User: The target is acireductone dioxygenase from Nitrospirota: MATLRIPGKNMTLHDHSALRQFFDMQDIVHERWSADRDLPSRATDEQVLAAYDYLLKPFMNKGGYQTADVIRVDGHTPNLEGIREKFTREHTHSEDEVRIFVEGQGFFWFHMEGLDDDVFALLCERGDLISVPANTKHWFDLGDPPKVCAIRLFTDQAGWIPQYTNSGIDQRYRW

The starting design is a 65-residue minibinder: MRRSRAAEDLRFALRLFRRAARNPDGDGSFVVEFDDGDSRYVFQFSYDDDDGRYSIYFAIYRRRR

Predicted structure:
């Protein structure tokens, strides 16, 4: 079940309706999908994409998403520390990004510019879809132990290259 | 320098609830939790389409010491 925390307000939202309204105020889309397809324990990226093609294809066509890849991380993933370094530092992407969680969980952190305070985090689980506009500051905490499989969509492949802010703000927040 | 206070936070939660109450695909309820370190405060806001009635239920769970 998706959960949102707003540390500056000591506030937690559990309800999908609440999360949707909160994210609407931020121009961020949060949706629930039926991520109910069975995957082999060692599914390839192609197998993951094929399993969800029936949802992905219409969504990508409607939204103009051109590329998809798969992020899969667990406790056995090589160079886990390097992967944490890549994801857990505040960054932006030059293109709109969608993440669809199909296995496990992770913590998606947002730092909204122009607002007085607001760092907030979504515990993303299987079935969560989050759509993040280009240039939104964010980072992704894999948790411990890590276990996540997510599909990423971008409007252009250039979006896969992160632009790190080097603000250090990601070091001040933990779930 | 405080970024928020309990009264401001509750007002924010009420704004979210009022927006959610207009959502036709919602389940008619909205749950918000605050945690001040000593206690968890759980508020459930509900809207009944049939009566047009708004309700607020709350519970306080004291943290063990």
């Amino acid at each position: 079940m998706a959960t949102l925390r707003i540390p500056g307000k000591n506030m937690t939202l559990h309800d999908h309706s609440a999360l949707r309204q909160f994210f609407d105020m931020q121009d961020i889309v949060h949706e629930r999908w039926s991520a109910d397809r069975d995957l082999p324990s060692r599914a390839t990226d192609e197998q993951v994409l094929a399993a969800y093609d029936y949802l992905l294809k219409p969504f990508m066509n409607k939204g103009g998403y051109q590329t998809a890849d798969v992020i899969r991380v667990d406790g056995h993933t090589p160079n886990l520390e390097g992967i944490r370094e890549k994801f857990t530092r505040e960054h932006t992407h030059s293109e709109d990004e969608v993440r669809i969680f199909v296995e496990g969980q992770g913590f998606f952190w947002f730092h909204m510019e122009g607002l007085d305070d607001d760092v907030f985090a979504l515990l993303c689980e299987r079935g969560d879809l989050i759509s993040v506009p280009a240039n939104t500051k964010h980072w992704f905490d894999l948790g411990d132990p890590p276990k996540v499989c997510a599909i990423r969509l971008f409007t252009d492949q250039a979006g896969w290259i992160p632009q790190y802010t080097n603000s250090g703000i990601d070091q001040r927040y933990r779930w | 320098m405080r970024r928020s206070r309990a009264a401001e936070d509750l007002r924010f939660a009420l704004r979210l609830f009022r927006r959610a109450a207009r959502n036709p695909d919602g389940d008619g309820s909205f749950v918000v939790e605050f945690d001040d370190g000593d206690s968890r405060y759980v508020f459930q806001f509900s809207y009944d389409d049939d009566d047009g009635r708004y309700s607020i239920y709350f519970a306080i769970y004291r943290r063990r010491r």

Where do they meet?

Expert: Every structure and outcome here is computed, and none comes from an assay. The site lies near the target's N-terminus, mainly on a strand from N10 to H14 and a helix from S17 to M25. The binder's first strand pairs with that strand through the backbones of binder E33 and D35. From the binder's helix, F12, L16 and R19 cover a patch formed by target M11, Q21, F22 and M25.

User: Call the best design so far the reference. How would a V32A mutant fare against it?

Expert: Likely worse. Binder V32 packs against target M11 and L13, and with alanine no reliable pose emerges. Losing that hydrophobic contact may loosen the paired strands.

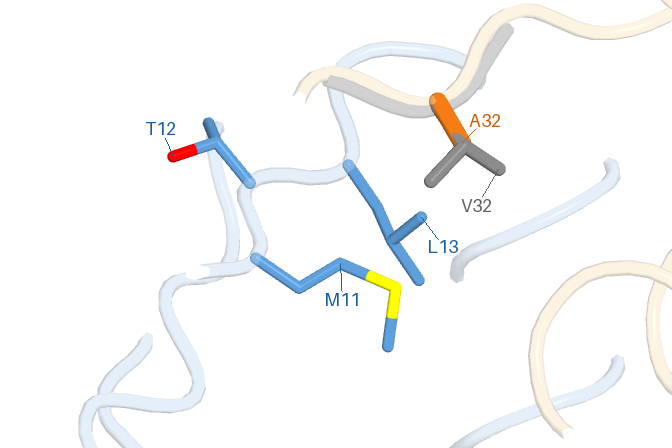
V32A beside target M11, T12 and L13, with the old side chain gray, the new one orange and target residues blue. These views use one predicted model apiece and draw its polar contacts as dashes; some don't hold up in repeat predictions, and the text doesn't count them.

User: Is V31T an upgrade or a downgrade?

Expert: Neither; the prediction is a sideways move. Binder V31 only grazes the target. T31 rests on target H14 and hydrogen-bonds through its backbone to H14 and D15, without a clear benefit. The reference stays.

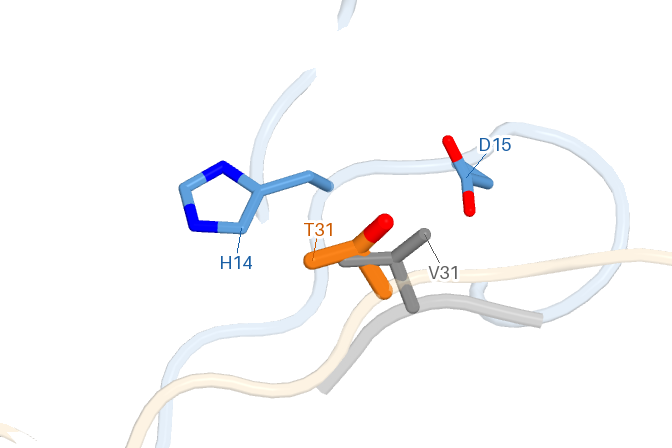
V31T beside target H14 and D15.

User: After E33L and D35L, how well does it bind?

Expert: Probably less well. Binder E33 and D35 pair with the backbone of target T12 and N10, and E33 also hydrogen-bonds to target H14. The mutant has no dependable pose. Leucine retains the backbone groups, so losing the polar side chains may be the trouble, though either change could be responsible.

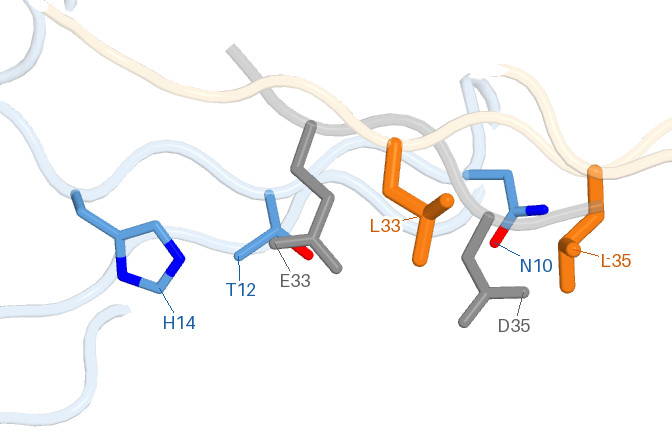
E33L and D35L beside target N10, T12 and H14.

User: How would the binder fare with R3L?

Expert: Likely on par with the reference, which stays. Neither residue at this helix position holds a contact with the target. The salt bridge from binder D25 to target R20 disappears at no evident cost.

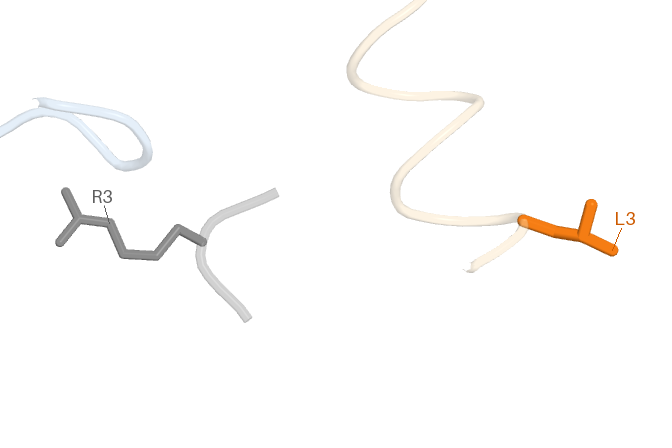
R3L, with the old binder laid onto the new pose and no target residue near enough to draw.

User: Does D25M count as an upgrade or a downgrade?

Expert: A predicted downgrade. Methionine cannot form the salt bridge from this binder loop to target R20, and the pose becomes uncertain. Since R3L loses that bridge harmlessly, aspartate may matter for another reason, such as shaping the loop.

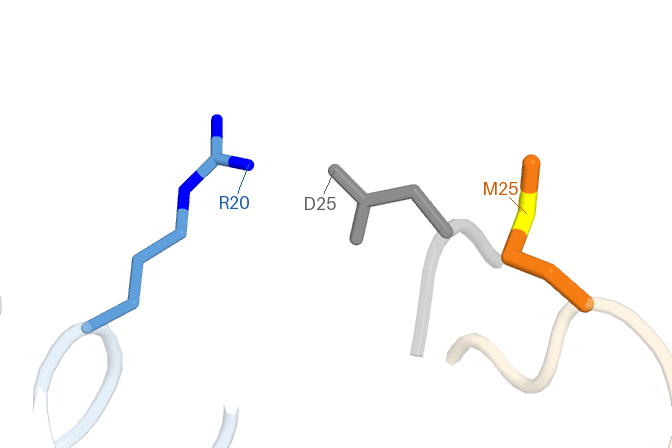
D25M laid onto the earlier design's pose, beside target R20.

User: How well does it bind after P24E and I56V?

Expert: Probably better than before, so this becomes the reference. Binder P24 has no stable contact, whereas E24 lies against target S17, hydrogen-bonds to Q21 and takes over the R20 salt bridge from binder D25. Binder R19 also gains a salt bridge to target D24, and binder N23 a hydrogen bond to target Q21. Position 56, in the third strand, makes no contact. That suggests E24 drives the gain, but the changes are not separated.

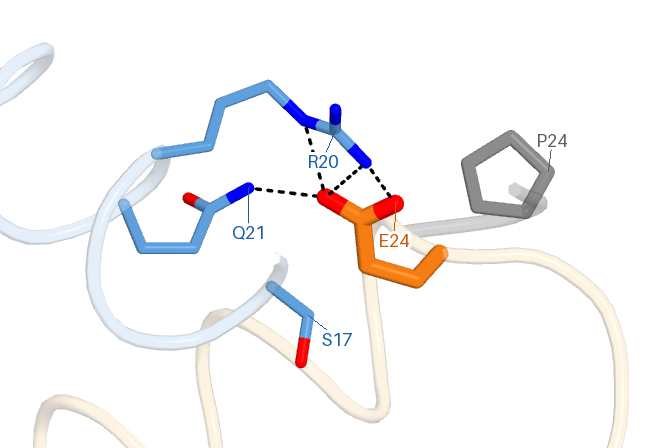
P24E beside target S17, R20 and Q21.

User: How would S4E compare with that reference?

Expert: Likely on par, so it is not kept. Neither serine nor glutamate engages the target from this early helix position.

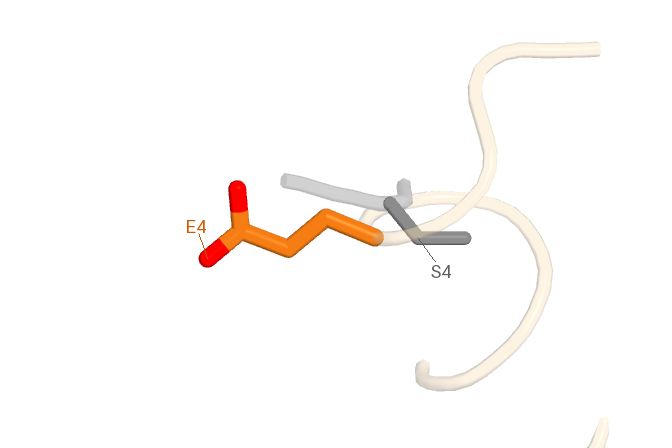
S4E, with no target residue near enough to draw.

User: Are F12Y, V31A, V32I and D35W together an upgrade or a downgrade?

Expert: A large predicted downgrade, with no trustworthy pose. Binder F12 nestles against target K9, M11 and F22, where a hydroxyl may be hard to bury. The other changes reshape the pairing strand, which touches target N10, M11 and L13 through D15. No single change can be blamed.

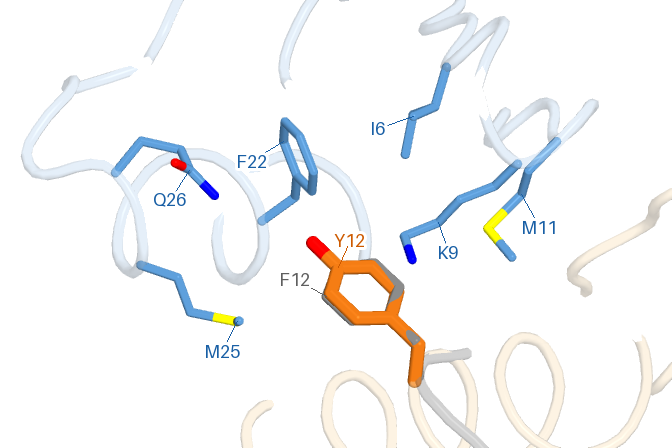
F12Y beside target I6, K9, M11, F22, M25 and Q26.

User: After S29K and V31T, how well does it bind?

Expert: Probably better, and both carry forward. The contacts do not explain why. Binder K29, like the serine, only brushes target D15, although its charge could suit that aspartate. T31 keeps the backbone bond to target D15 but loses the H14 contacts that valine has in the preceding reference. Binder D25 reclaims target S17 and R20 from binder E24.

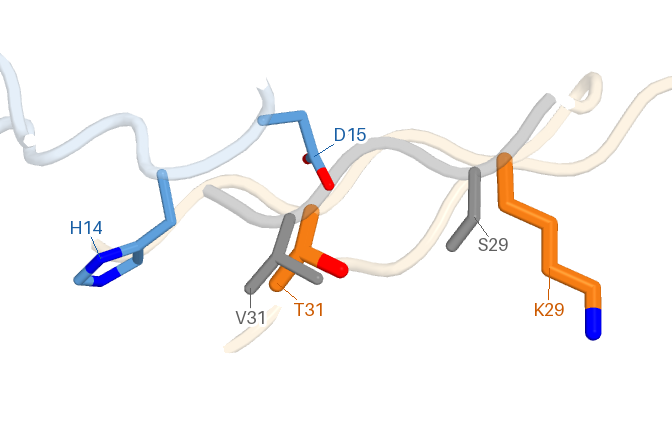
V31T and S29K beside target H14 and D15.

User: How would the binder fare with D9S?

Expert: Likely on par, leaving the reference unchanged. Binder D9, in the helix, forms a salt bridge with target K9 but sits near the like charge of target D117. Serine gives up both the attraction and the repulsion, which may roughly cancel.

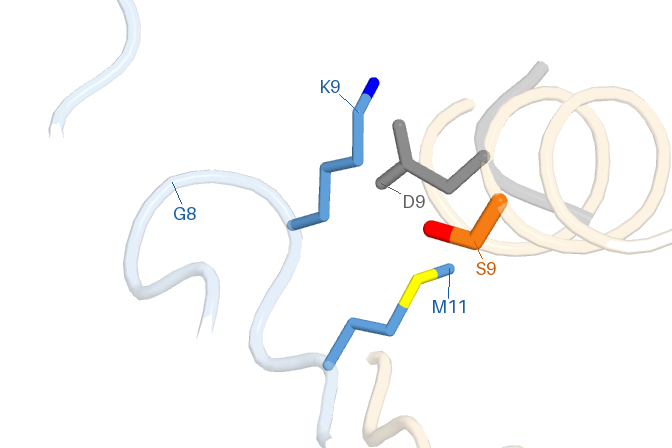
D9S beside target G8, K9 and M11.

User: Is L16E with D25L an upgrade or a downgrade?

Expert: A steep predicted downgrade, and the pose is unresolved. Binder L16 leans on target Q21 and F22, so glutamate would probably bury a charge. Leucine at 25 also removes polar contacts with target R20 and Q21. Either could hurt.

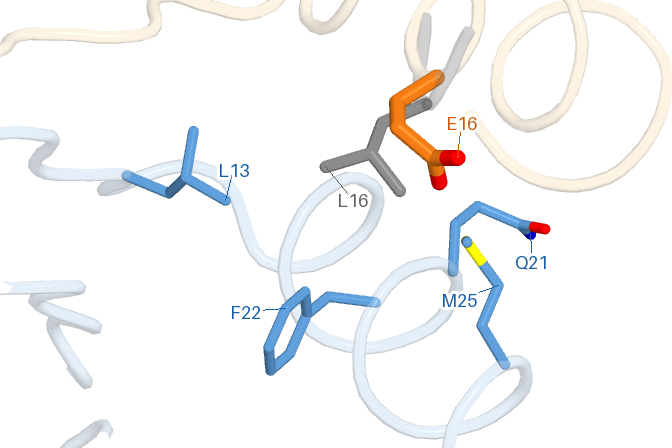
L16E laid onto the earlier design's pose, beside target L13, Q21, F22 and M25.

User: How well does it bind after M1S, A21V, F30I and D49R?

Expert: Probably better, making this the new reference. Only position 30, on the pairing strand, touches the target: phenylalanine contacts A18, while isoleucine reaches both S17 and A18. Binder L16 adds target L13, and binder D25 loses its bridge to target R20. A closer fit around I30 is plausible, but the other changes may contribute.

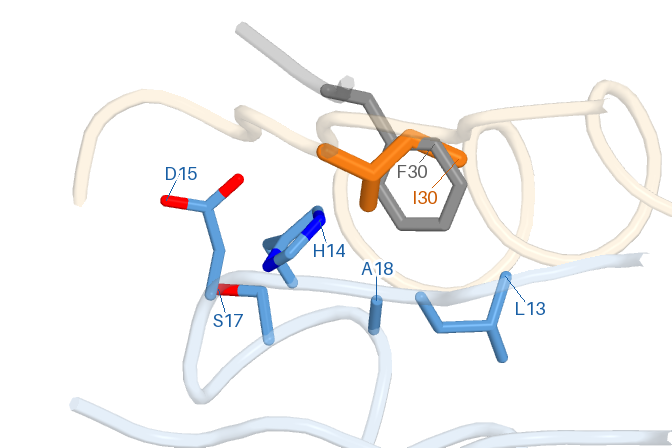
F30I beside target L13, H14, D15, S17 and A18.

User: How would a mutant with K29F, I30T, E33D and F34Y fare?

Expert: Likely far worse, with no convincing placement on the target. All lie on the pairing strand. Binder I30 and F34, which cover target S17, A18 and M11, become more polar. E33 shortens beside target T12, and K29 loses its charge near target D15. Their individual costs are unknown.

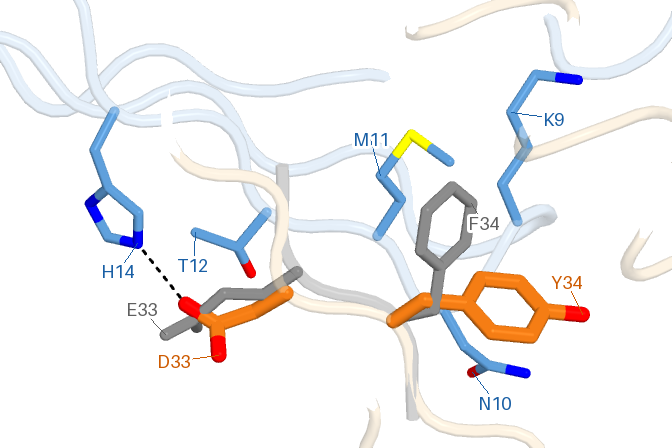
E33D and F34Y beside target K9, N10, M11, T12 and H14.

User: On the current reference, is D9S an upgrade or a downgrade?

Expert: A predicted upgrade, and it is kept. Serine surrenders the salt bridge to target K9 and only skims M11. Meanwhile binder F12 shifts from target K9 to L13, binder K29 settles on target D15, and binder F34 gains target N10. The smaller residue may let the interface reseat. Its earlier neutral result suggests that the benefit depends on the surrounding sequence.

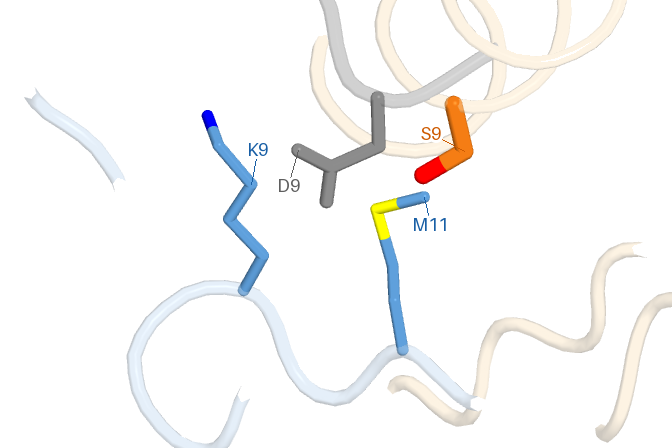
D9S beside target K9 and M11.

User: And after V32A on this background, how well does it bind?

Expert: Probably about as well as before, so valine stays. Alanine gives up firm packing on target L13, while binder S9 gains target M11 and binder F12 moves back toward target K9. This change hurts the starting design, so the interface may now have enough support elsewhere to absorb it.

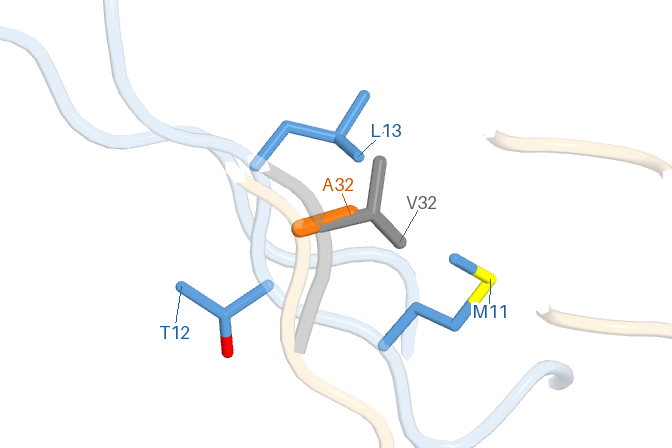
V32A beside target M11, T12 and L13.

User: How would the binder fare with G28I?

Expert: Likely better, and it becomes the reference. Both residues merely graze target S17. The gains lie on the binder's helix: R5 hydrogen-bonds to the backbone of target G8, S9 meets target M11, and A20 meets target Q21. Replacing a flexible glycine with a strand-favoring residue may steady the fold.

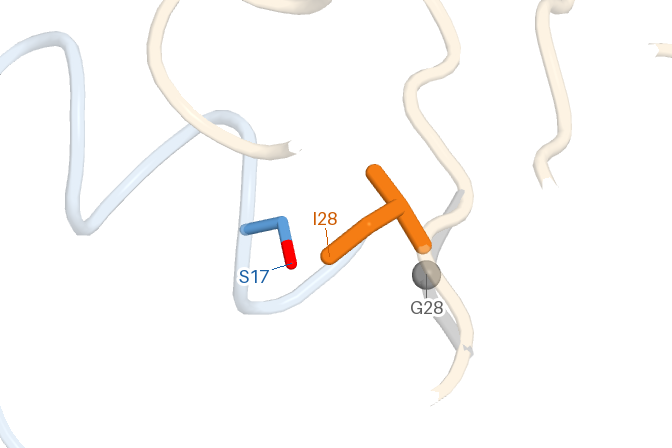
G28I beside target S17.

User: Is R19I with E24D an upgrade or a downgrade?

Expert: A major predicted downgrade, with no reliable pose. Binder R19 lies along target Q21 and M25, hydrogen-bonding to Q21 and forming a salt bridge with target D24. Isoleucine cannot supply those polar interactions. Aspartate may also be too short to reach target S17 and Q21 as binder E24 does. The two effects cannot be untangled.

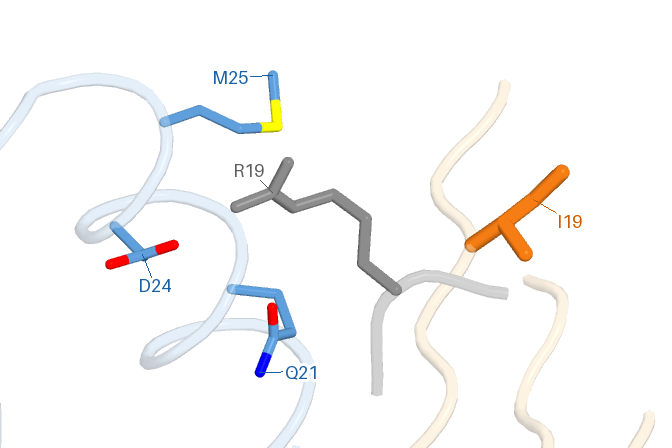
R19I laid onto the earlier design's pose, beside target Q21, D24 and M25.

User: After L16R and E24Q, how well does it bind?

Expert: Probably much less well, and the pose is again uncertain. Binder L16 sits among target L13, A18, Q21 and F22, a largely nonpolar spot that seems ill suited to arginine. Glutamine could retain the hydrogen bonds of binder E24 to target S17 and Q21, but its lost charge may matter too.

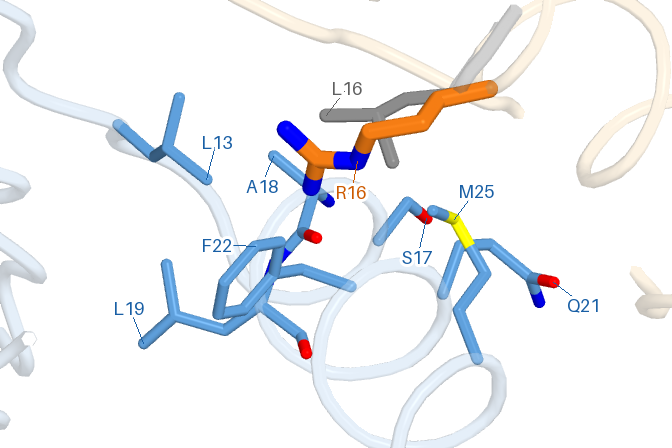
L16R laid onto the earlier design's pose, beside target L13, S17, A18, L19, Q21, F22 and M25.

User: Which design is best overall?

Expert: The G28I mutant, which also carries M1S, D9S, A21V, P24E, S29K, F30I, V31T, D49R and I56V. It is predicted to bind far better than the start, with a confidently modelled interface.

Its sequence is: SRRSRAAESLRFALRLFRRAVRNEDGDIKITVEFDDGDSRYVFQFSYDRDDGRYSVYFAIYRRRR

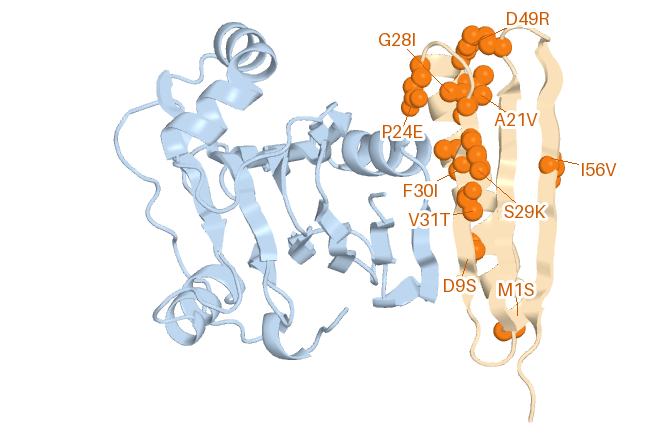
The final complex, with the target pale blue, the binder pale orange and side chains that differ from the start as orange spheres.

User: What does this target want from a binder?

Expert: The predictions favor a paired strand beside a hydrophobic core. Binder T31, E33 and D35 match the backbone of target H14, T12 and N10, with polar side chains at those positions. Between and beside them, nonpolar I30, V32 and F34 cover target A18, L13 and N10. On the binder's helix, aromatic F12 and aliphatic L16 fill the patch around target M11, L13 and F22.

At the rim, the favored residues are long and charged: binder R19 for target Q21 and D24, and binder E24 for target S17 and Q21. A small serine at binder position 9 and isoleucine at 28 help in the later designs, apparently indirectly.

The predictions argue against methionine at binder position 25, and against shrinking V32 in a weakly supported interface. Charge at 16, leucines at 33 and 35, and polar groups at 12, 30 or 34 also look risky, though that evidence comes only from combined changes.